# A design review: a 63-residue minibinder against an ACT domain-containing protein

The target is the ACT domain-containing protein from *Virgisporangium aliadipatigenens*; the sequence shown may be one domain of it. ACT domains are small folds often found in regulatory proteins.

Target sequence: MFGMLLQRVLLRLPDRPGSLGRVTMLMGRLGVDIHQVRVLARDGAHATDEFVVAVPGPVVGGCLVELLEEVEDVRVLGTWPVEESDDEWWPTPEKKAAPA

Starting binder sequence: GIRIGNFEVEVDPDKGEIFIESLESGDSVEVEKTEEGEYVMNFHTKNRGAAVSELLDVVSLII

Co-folded model of the target and the binder:
């Protein structure tokens, strides 16, 4: 049983129709399964988008980053592994108290 | 709902949420806008970037 590796990928790409499509097509060609896309910011020229993807191994993950940075006007801002109980990427509960 | 090519678009009854589904494959995406102004898209596809790209093209016509 081969497990997919959940990765969070942060990209900066052109803020126009088709830009996300090119990125997602590349991901699909590598066997990367896209679970979620979060559009964090748009300023009319670029968008900052966060992807939650399942990657079929660390070698493919490295290829993904290399290939993404070859796409015109696309920059990989970062990648991180995602775990099932990773509270850092879900809304925090009310116990986020400033005094402590 | 609204038809765009082979896709059906429904605005969620709670308003402000969008659901897009391919009539050919059943691949879909749910789109929500957070209070912070971020768009969150949850995909239900069969591991194909082409399907996600097509869904994103429809999303871009709407938002």
């Amino acid at each position: 049983m081969f497990g997919m590796l959940l990765q969070r990928v942060l990209l900066r790409l052109p803020d126009r129709p088709g830009s996300l499509g090119r990125v997602t097509m590349l991901m699909g060609r590598l066997g990367v399964d896209i679970h979620q896309v979060r559009v964090l910011a748009r300023d009319g020229a670029h968008a900052t988008d966060e992807f939650v993807v399942a990657v079929p191994g660390p070698v493919v993950g490295g290829c993904l980053v290399e290939l993404l940075e070859e796409v015109e006007d696309v920059r990989v801002l970062g990648t991180w592994p995602v775990e099932e109980s990773d509270d850092e990427w879900w809304p925090t509960p009310e116990k986020k108290a400033a005094p402590a | 709902g609204i038809r765009i090519g082979n896709f059906e678009v429904e605005v969620d009854p709670d308003k402000g949420e969008i659901f897009i589904e391919s009539l050919e494959s059943g691949d879909s995406v749910e789109v929500e806008k957070t209070e912070e102004g971020e768009y969150v898209m949850n995909f239900h596809t069969k591991n194909r970037g082409a399907a996600v790209s097509e869904l994103l093209d429809v999303v871009s016509l709407i938002i």

All the structures and binding outcomes below were computed, not measured. Whether any of these designs really binds is unknown.

The site combined a target helix (Ser19 to Gly28) with a neighboring target strand (Asp33 to Arg42). The binder's fifth strand ran beside that target strand, with backbone hydrogen bonds pairing binder Tyr39, Met41 and Phe43 with target Val39, Val37 and His35. Nearby, binder Glu38 formed a salt bridge with target Arg38, and binder Asn42 hydrogen-bonded to target Gln36. The binder's helix covered the target helix: Val52 and Leu56 made hydrophobic contacts, and Ser53 hydrogen-bonded near target Gly21 and Thr24.

Each mutant carried several substitutions, so its outcome belongs to the set. A mutant replaced the running best only if it scored better.

## 1. Substitutions at 41, 42, 49 and 52

This mutant had phenylalanine in place of Met41 and threonine in place of Asn42, both in strand 5, plus histidine in place of Gly49 and asparagine in place of Val52 in the helix. It was disfavored by the calculation, and the starting design remained the running best. Val52 had rested against target Thr24 and Ile34; asparagine probably suited that spot less because it is polar. The mutant's placement was too uncertain to read new contacts.

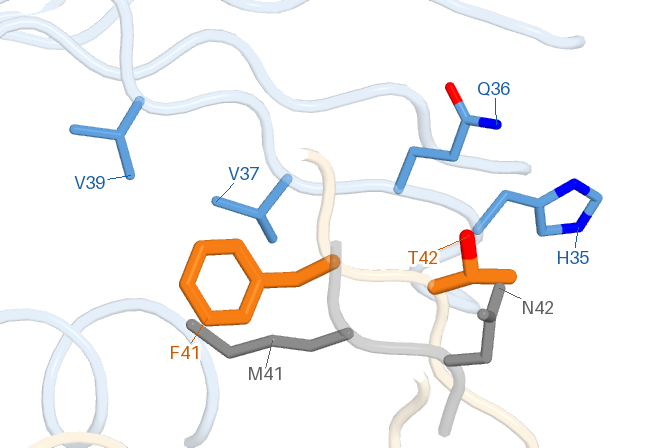
Phenylalanine in place of Met41 and threonine in place of Asn42, with old side chains gray, new ones orange, and target His35, Gln36, Val37 and Val39 blue. Each close-up shows one of several predicted models, with close polar atoms joined by dashes; the discussion ignores those that don't recur across predictions.

## 2. Substitutions at 41, 56 and 63

Isoleucine in place of Met41 was combined with tyrosine in place of the helix residue Leu56 and leucine in place of Ile63 near the chain's end. Predicted binding was reduced, so nothing was carried forward. Leu56 had sat against target Leu20 and Thr24, where tyrosine's extra bulk may have been hard to fit. Ile63 had made only slight contact with target Arg42. The model offered no dependable view of the replacements.

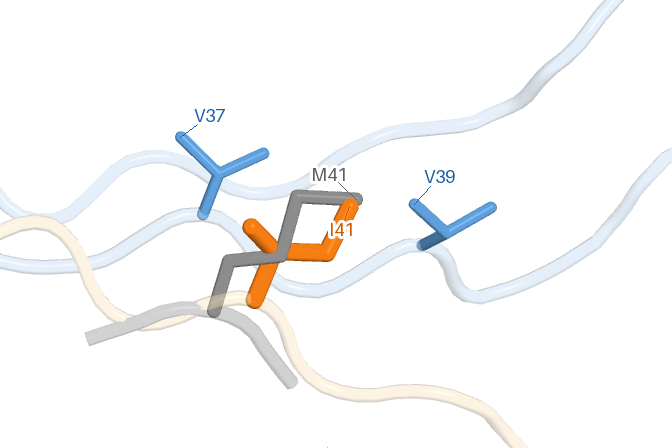
Isoleucine in place of Met41, laid onto the earlier design's pose, with target Val37 and Val39.

## 3. Substitutions at 41, 45 and 50

Here glutamine stood in place of Met41 and of Thr45, both in strand 5, and glutamate in place of Ala50 in the helix. The mutant was inferior by the score, and the running best stood. Thr45 and Ala50 had only grazed target Asp33 and Met25. Met41 lay in the central strand pairing, beside target Val37, and glutamine's polarity may have been a poor match for that hydrophobic neighbor.

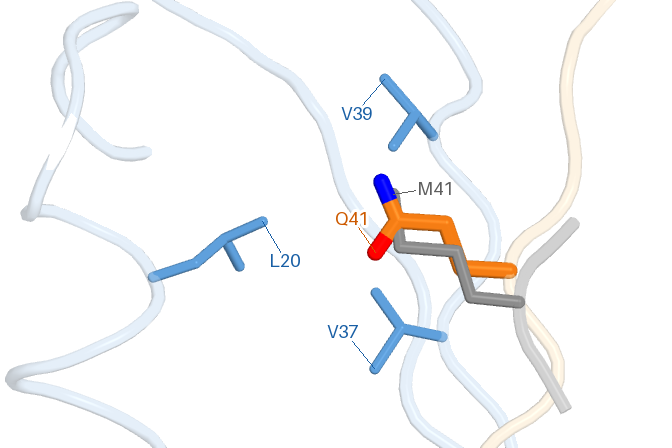
Glutamine in place of Met41, laid onto the earlier design's pose, with target Leu20, Val37 and Val39.

## 4. Substitutions at 39, 42, 43 and 47

Strand 5 took histidine in place of Tyr39, proline in place of Asn42 and methionine in place of Phe43, while the following loop took isoleucine in place of Asn47. This set is predicted to weaken binding, and it was dropped. Asn42 had hydrogen-bonded to target Gln36, a bond proline's side chain cannot make, which is a likely part of the problem. Phe43's contacts with target Ile34 and Val37, and Asn47's with Asp33, could not be followed into the mutant.

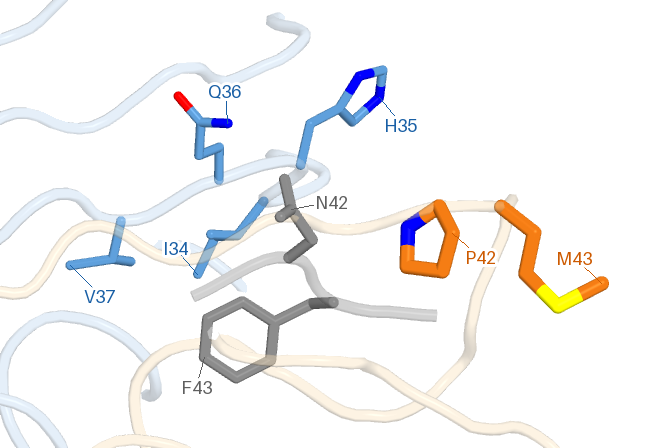
Methionine in place of Phe43 and proline in place of Asn42, laid onto the earlier design's pose, with target Ile34, His35, Gln36 and Val37.

## 5. Substitutions at 43 and 63

Valine in place of Phe43 was paired with aspartate in place of Ile63. The pair is predicted to be harmful, leaving the running best unchanged. Phe43 had covered target Ile34 and Val37 while its backbone paired with His35. Valine is much smaller and probably filled less of that hydrophobic space. Aspartate's effect near target Arg42 cannot be separated out, as the mutant's pose was unreliable.

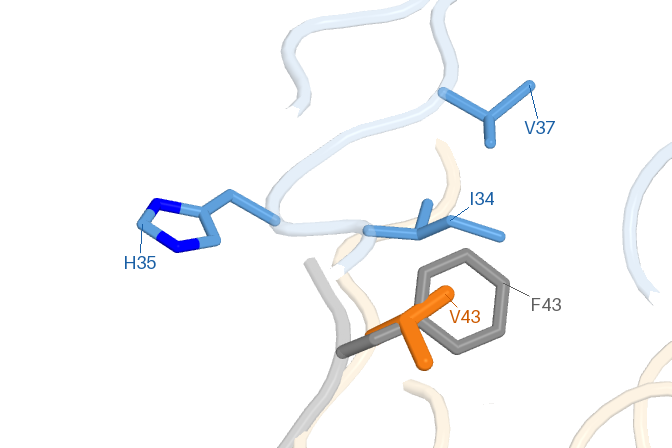
Valine in place of Phe43, laid onto the earlier design's pose, with target Ile34, His35 and Val37.

## 6. Substitutions at 41, 49, 52 and 56

Asparagine in place of Met41 joined three helix substitutions: glutamine in place of Gly49, glutamine in place of Val52 and methionine in place of Leu56. The calculation ranked this mutant below the running best, which was kept. Val52 and Leu56 had both made hydrophobic contacts with the target, Val52 against Ile34 and Leu56 against Leu20. Placing polar glutamine at 52 was probably costly, though no trustworthy pose showed what replaced those contacts.

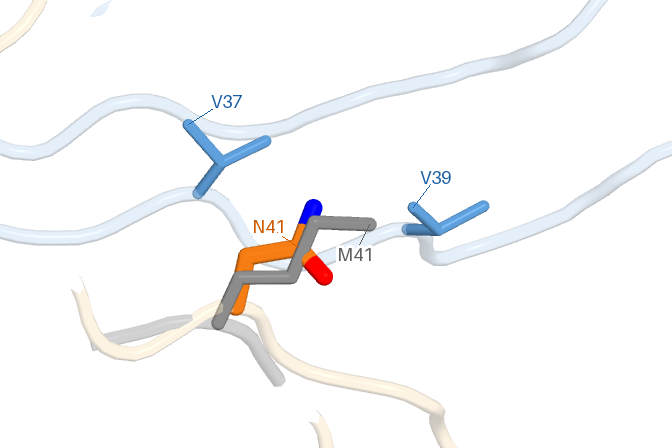
Asparagine in place of Met41, laid onto the earlier design's pose, with target Val37 and Val39.

## 7. Substitutions at 39, 47 and 63

This mutant had leucine in place of Tyr39, lysine in place of Asn47 and tyrosine in place of Ile63. Predicted binding was essentially unchanged, and the running best was retained. Leu39 kept both the backbone pairing and the side-chain contact with target Val39, probably because leucine is also hydrophobic. Lys47 lost the old contact with target Asp33, and Tyr63 touched Arg42 as lightly as isoleucine had. Elsewhere, Val52 lost contact with Ile34, and Ser53 lost its side-chain hydrogen bond to Gly21's backbone.

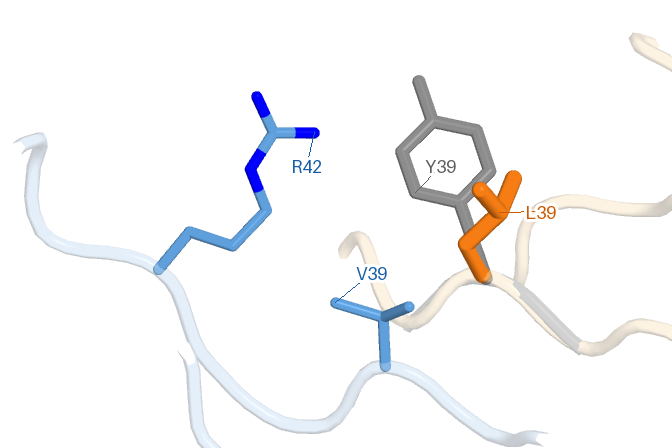
Leucine in place of Tyr39, with target Val39 and Arg42.

## 8. Substitutions at 38 and 52

Lysine in place of Glu38 in strand 5 came with alanine in place of Val52 in the helix. The mutant was disfavored by the calculation, and neither substitution was carried forward. Glu38 had formed a salt bridge with target Arg38 and lain against Leu40. Lysine puts a positive charge near that arginine, so repulsion is a likely contributor, though the smaller side chain at 52 may also have mattered.

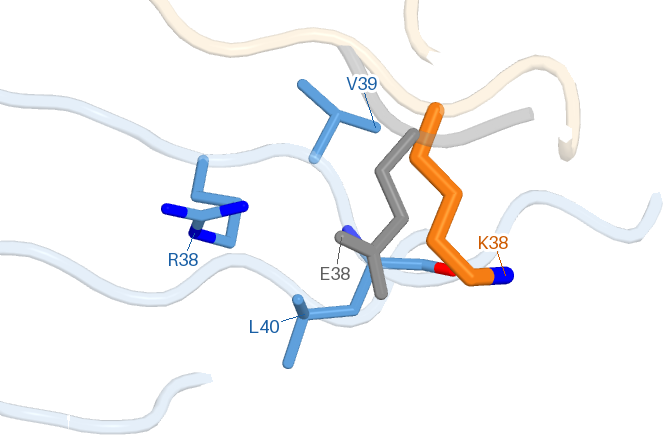
Lysine in place of Glu38, laid onto the earlier design's pose, with target Arg38, Val39 and Leu40.

## 9. Substitutions at 43, 47, 53 and 57

Leucine took the place of Phe43, lysine of Asn47, alanine of Ser53 and asparagine of Asp57. Together they are predicted to be harmless but no gain, so the running best stayed. Leu43 held on to target Ile34 and the backbone pairing with His35, plausibly because it too is hydrophobic, though contact with Val37 was lost. Ala53 gave up hydrogen bonds at Gly21 and Thr24 but still contacted Met25, while Asn57 gained a side-chain hydrogen bond to Gly21's backbone. Lys47 only grazed Asp33.

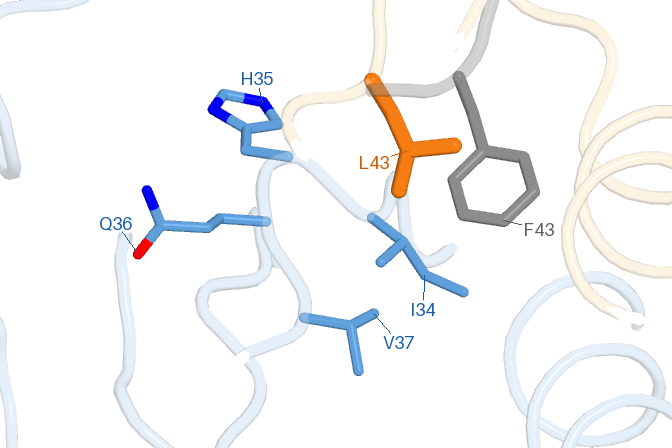
Leucine in place of Phe43, with target Ile34, His35, Gln36 and Val37.

## 10. Substitutions at 30, 47, 49 and 52

The set was phenylalanine in place of Glu30 in strand 4, alanine in place of the loop residue Asn47, and, in the helix, proline in place of Gly49 and methionine in place of Val52. It was inferior by the score and was set aside. Glu30 had no steady contact with the target, so the contacts say little about it. Proline is rigid and often disturbs helices, which may have hurt here; the uncertain pose could not confirm this.

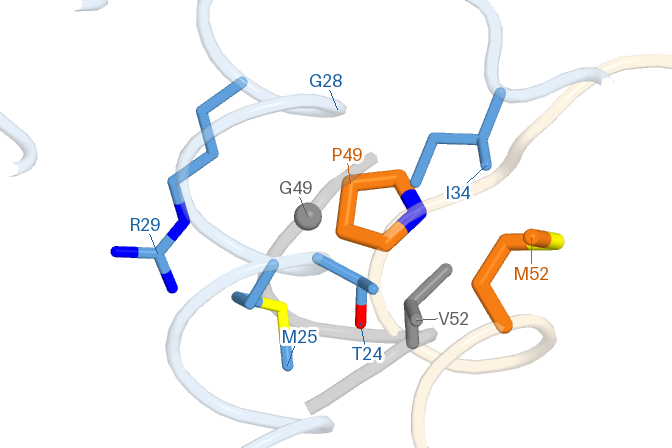
Proline in place of Gly49 and methionine in place of Val52, with target Thr24, Met25, Gly28, Arg29 and Ile34.

## 11. Substitutions at 38, 39, 40 and 53

Strand 5 received aspartate in place of Glu38, phenylalanine in place of Tyr39 and arginine in place of Val40; the helix received glutamate in place of Ser53. Predicted binding was reduced, and the running best held. Val40 had rested on target Gln36 and Arg38, and arginine there probably met repulsion from the target's own arginine. Ser53 had touched Gly21 and Met25, but the mutant's placement was not secure enough to show how glutamate sat.

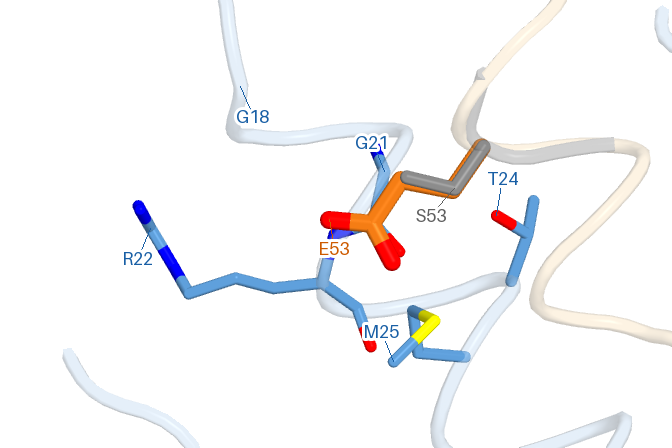
Glutamate in place of Ser53, laid onto the earlier design's pose, with target Gly18, Gly21, Arg22, Thr24 and Met25.

## 12. Substitutions at 37 and 43

Aspartate in place of Gly37, at the start of strand 5, was combined with leucine in place of Phe43. This mutant is predicted to strengthen binding, and both substitutions entered the running best. Leu43 kept its contact with target Ile34 and its backbone pairing with His35; Asp37 met Val39 only lightly. Asp57 gained a side-chain hydrogen bond to Gly21's backbone, yet Val52 lost its contacts and Ser53 one hydrogen bond. These mixed changes do not clearly explain the gain, especially as Leu43 had appeared earlier in a neutral set.

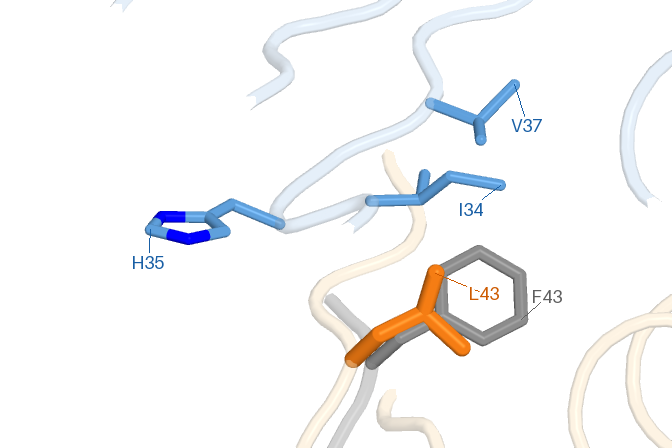
Leucine in place of Phe43, with target Ile34, His35 and Val37.

## 13. Substitutions at 39, 40, 48 and 56

Measured against the new running best, this mutant had phenylalanine in place of Tyr39, alanine in place of Val40, serine in place of the loop residue Arg48 and aspartate in place of Leu56. It was strongly disfavored by the calculation and was not kept. Leu56 had lain on target Leu20 and Thr24, and a charged aspartate is probably a poor partner for that leucine. Arg48's side-chain hydrogen bond to Gly31's backbone was also at stake, but no clear pose emerged.

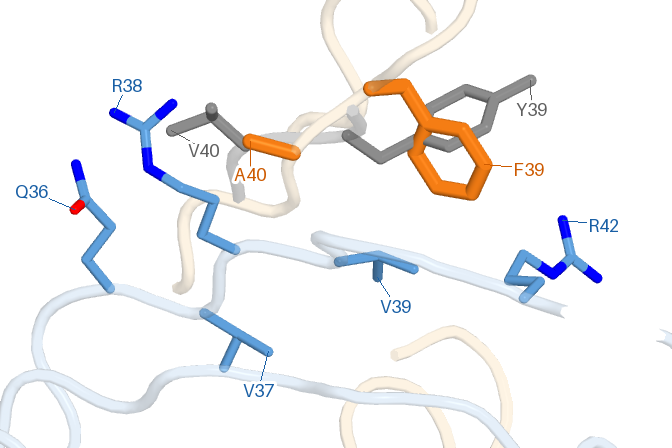
Phenylalanine in place of Tyr39 and alanine in place of Val40, laid onto the earlier design's pose, with target Gln36, Val37, Arg38, Val39 and Arg42.

## 14. Substitutions at 36, 37, 48 and 56

Lysine in place of Glu36, glutamine in place of Asp37, histidine in place of Arg48 and serine in place of Leu56 made up this set. Predicted binding was much reduced, and the running best remained. Serine is small and polar, so it probably could not replace Leu56's hydrophobic contact with target Leu20. Glu36 had no steady target contact and Asp37 only a slight one, leaving their shares unclear.

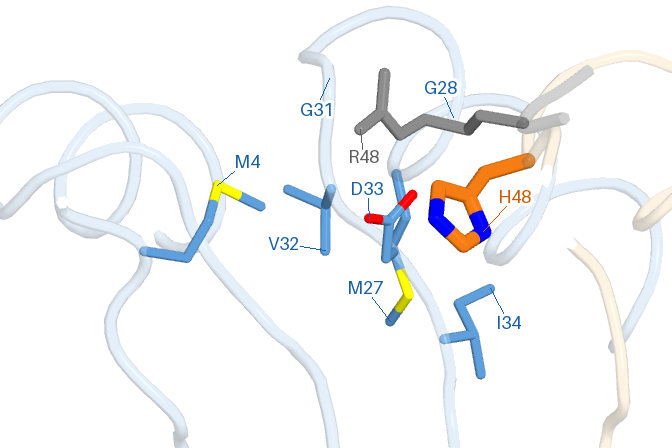
Histidine in place of Arg48, laid onto the earlier design's pose, with target Met4, Met27, Gly28, Gly31, Val32, Asp33 and Ile34.

## 15. Substitutions at 36, 42, 56 and 57

This mutant combined arginine in place of Glu36, glutamate in place of Asn42, methionine in place of Leu56 and glutamine in place of Asp57. It is predicted to be harmful, and no substitution was adopted. Asn42 had hydrogen-bonded to target Gln36, and Asp57's side chain to Gly21's backbone. Glutamate brought a charge to a spot served by a neutral amide, a possible cause, but the four changes cannot be told apart.

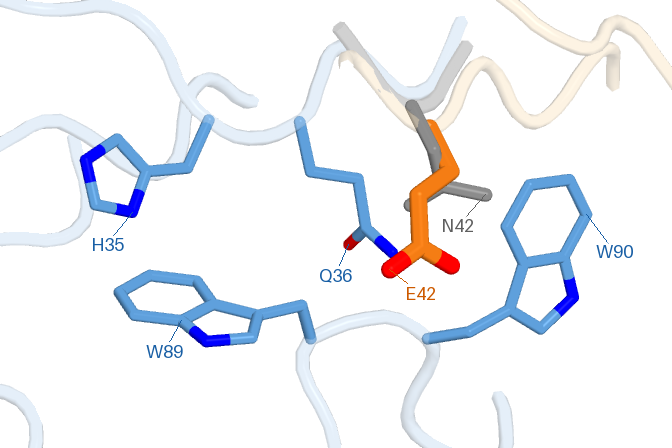
Glutamate in place of Asn42, with target His35, Gln36, Trp89 and Trp90.

## 16. Substitutions at 39, 40, 43 and 48

Asparagine replaced Tyr39, leucine replaced Val40, phenylalanine replaced Leu43 and lysine replaced Arg48. The mutant was far inferior by the score, so the running best was untouched. Tyr39 had lain against target Val39, and polar asparagine was probably a weaker partner for that valine. Phenylalanine at 43 was the starting residue, so it is unlikely to account for so large a drop alone. No firm pose showed what became of Val40's contacts with Gln36 and Arg38.

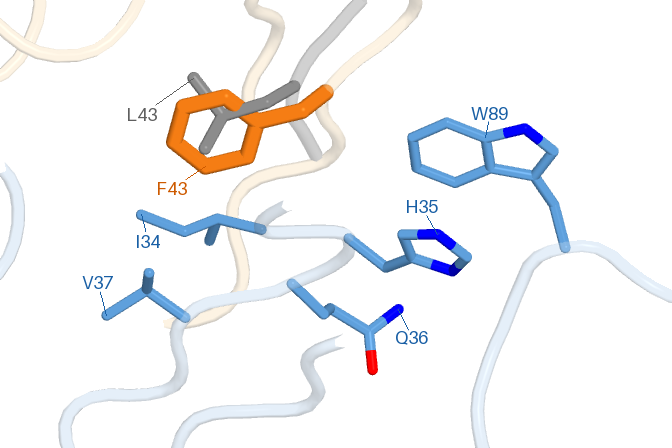
Phenylalanine in place of Leu43, with target Ile34, His35, Gln36, Val37 and Trp89.

## 17. Substitutions at 38, 44, 48 and 60

Glutamine in place of Glu38 and tyrosine in place of His44 altered strand 5; serine in place of Arg48 altered the loop, and glutamate in place of Ser60 the helix. Together they are predicted to weaken binding greatly, and they were rejected. Glutamine lacks the negative charge that had paired with target Arg38, a likely loss. His44 had no steady target contact and Ser60 only brushed Leu20, so their effects are harder to infer.

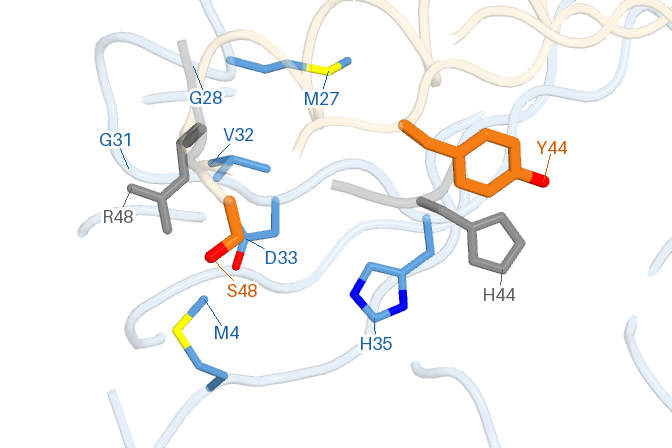
Serine in place of Arg48 and tyrosine in place of His44, laid onto the earlier design's pose, with target Met4, Met27, Gly28, Gly31, Val32, Asp33 and His35.

## 18. Substitutions at 20, 41, 48 and 49

Valine in place of Ile20 in strand 3 joined leucine in place of Met41, serine in place of Arg48 and threonine in place of Gly49. Predicted binding was improved, and all four substitutions were carried forward. Leu41 kept the backbone pairing and hydrophobic contact with target Val37. Ser48 lost Arg48's contacts at Gly31, but Thr49 now touched Met25 and Gly28 and hydrogen-bonded to Gly28's backbone. Threonine's added side chain, where glycine has none, probably helped, though the set does not isolate it.

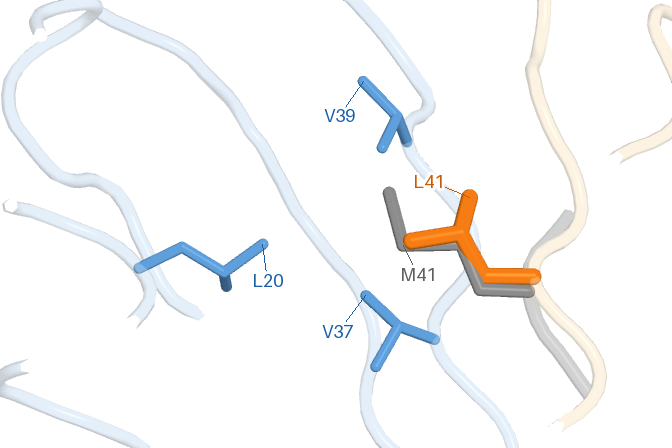
Leucine in place of Met41, with target Leu20, Val37 and Val39.

## 19. Substitutions at 7, 41 and 53

Alanine replaced Phe7 in strand 2 and Ser53 in the helix, while methionine replaced Leu41, restoring the starting residue. The mutant was favored by the calculation and became the running best. Met41 kept its contacts with target Val37 and added Leu20, perhaps because its side chain is longer. Ala53 lost serine's side-chain hydrogen bonds but still touched Gly21, Thr24 and Met25. Lys46 gained a salt bridge with Asp33, while Thr49 lost its contact with Gly28. Phe7 had no steady target contact, so its share is unexplained.

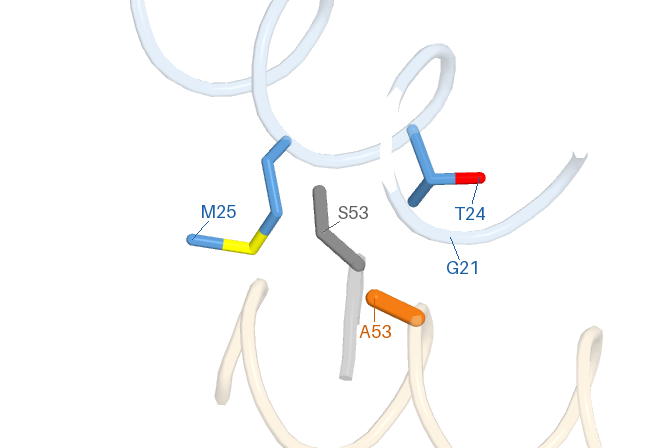
Alanine in place of Ser53, with target Gly21, Thr24 and Met25.

## The resulting design

The last mutant was the overall best, and its predicted binding was far better than the starting design's. It differed from the start by Ala7, Val20, Asp37, Leu43, Ser48, Thr49 and Ala53.

Final binder sequence: GIRIGNAEVEVDPDKGEIFVESLESGDSVEVEKTEEDEYVMNLHTKNSTAAVAELLDVVSLII

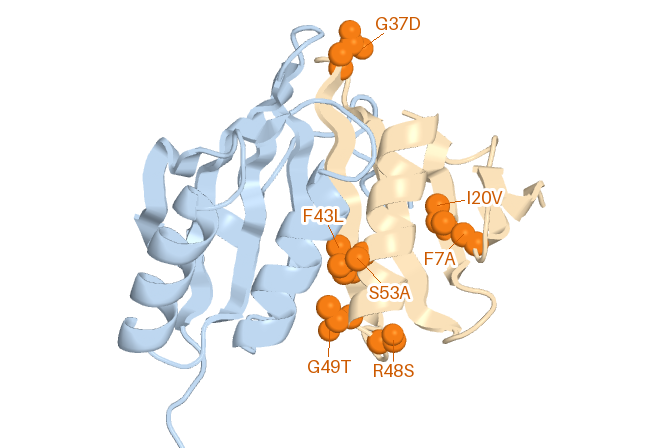
The whole final complex, with the target pale blue, the binder pale orange, and side chains that differ from the start shown as orange spheres.

## What the predictions favor at this site

The predictions favor a binder strand paired with the target strand from His35 to Val39. Along it, position 41 wants a flexible hydrophobic side chain: methionine and leucine both appeared in improved designs, while phenylalanine, isoleucine, glutamine and asparagine appeared only in losing sets. Position 43 suits leucine against target Ile34; valine and methionine fared worse in company. Position 39 tolerated leucine in one neutral set, but the histidine, phenylalanine and asparagine sets lost.

Valine at 40 and asparagine at 42 are best kept, since every set that changed them lost. Glutamate at 38 also deserves caution: lysine, glutamine and even aspartate came with losses. Its salt bridge with target Arg38 was absent from the final model, however, so that bond may not be the whole reason.

On the helix, position 56 wants leucine against target Leu20 and Thr24; tyrosine, methionine, serine and aspartate all sat in losing sets. Position 53 favors something small, with alanine acceptable and glutamate doubtful. Threonine at 49 looks useful, whereas the histidine, glutamine and proline sets lost. Valine at 52 is the cautious choice, although the final model shows no steady contact there. Aspartate at 57 can reach the backbone of target Gly18 and Gly21, and lysine at 46 can pair with target Asp33.

Serine at 48 is a warning against quick verdicts: it appeared in two badly losing sets and then in an improved one. The predictions advise most against polar or charged side chains facing target Leu20, added positive charge beside target Arg38, and proline at 42 or 49. Because substitutions were always tested together, each of these lessons would merit a test on its own.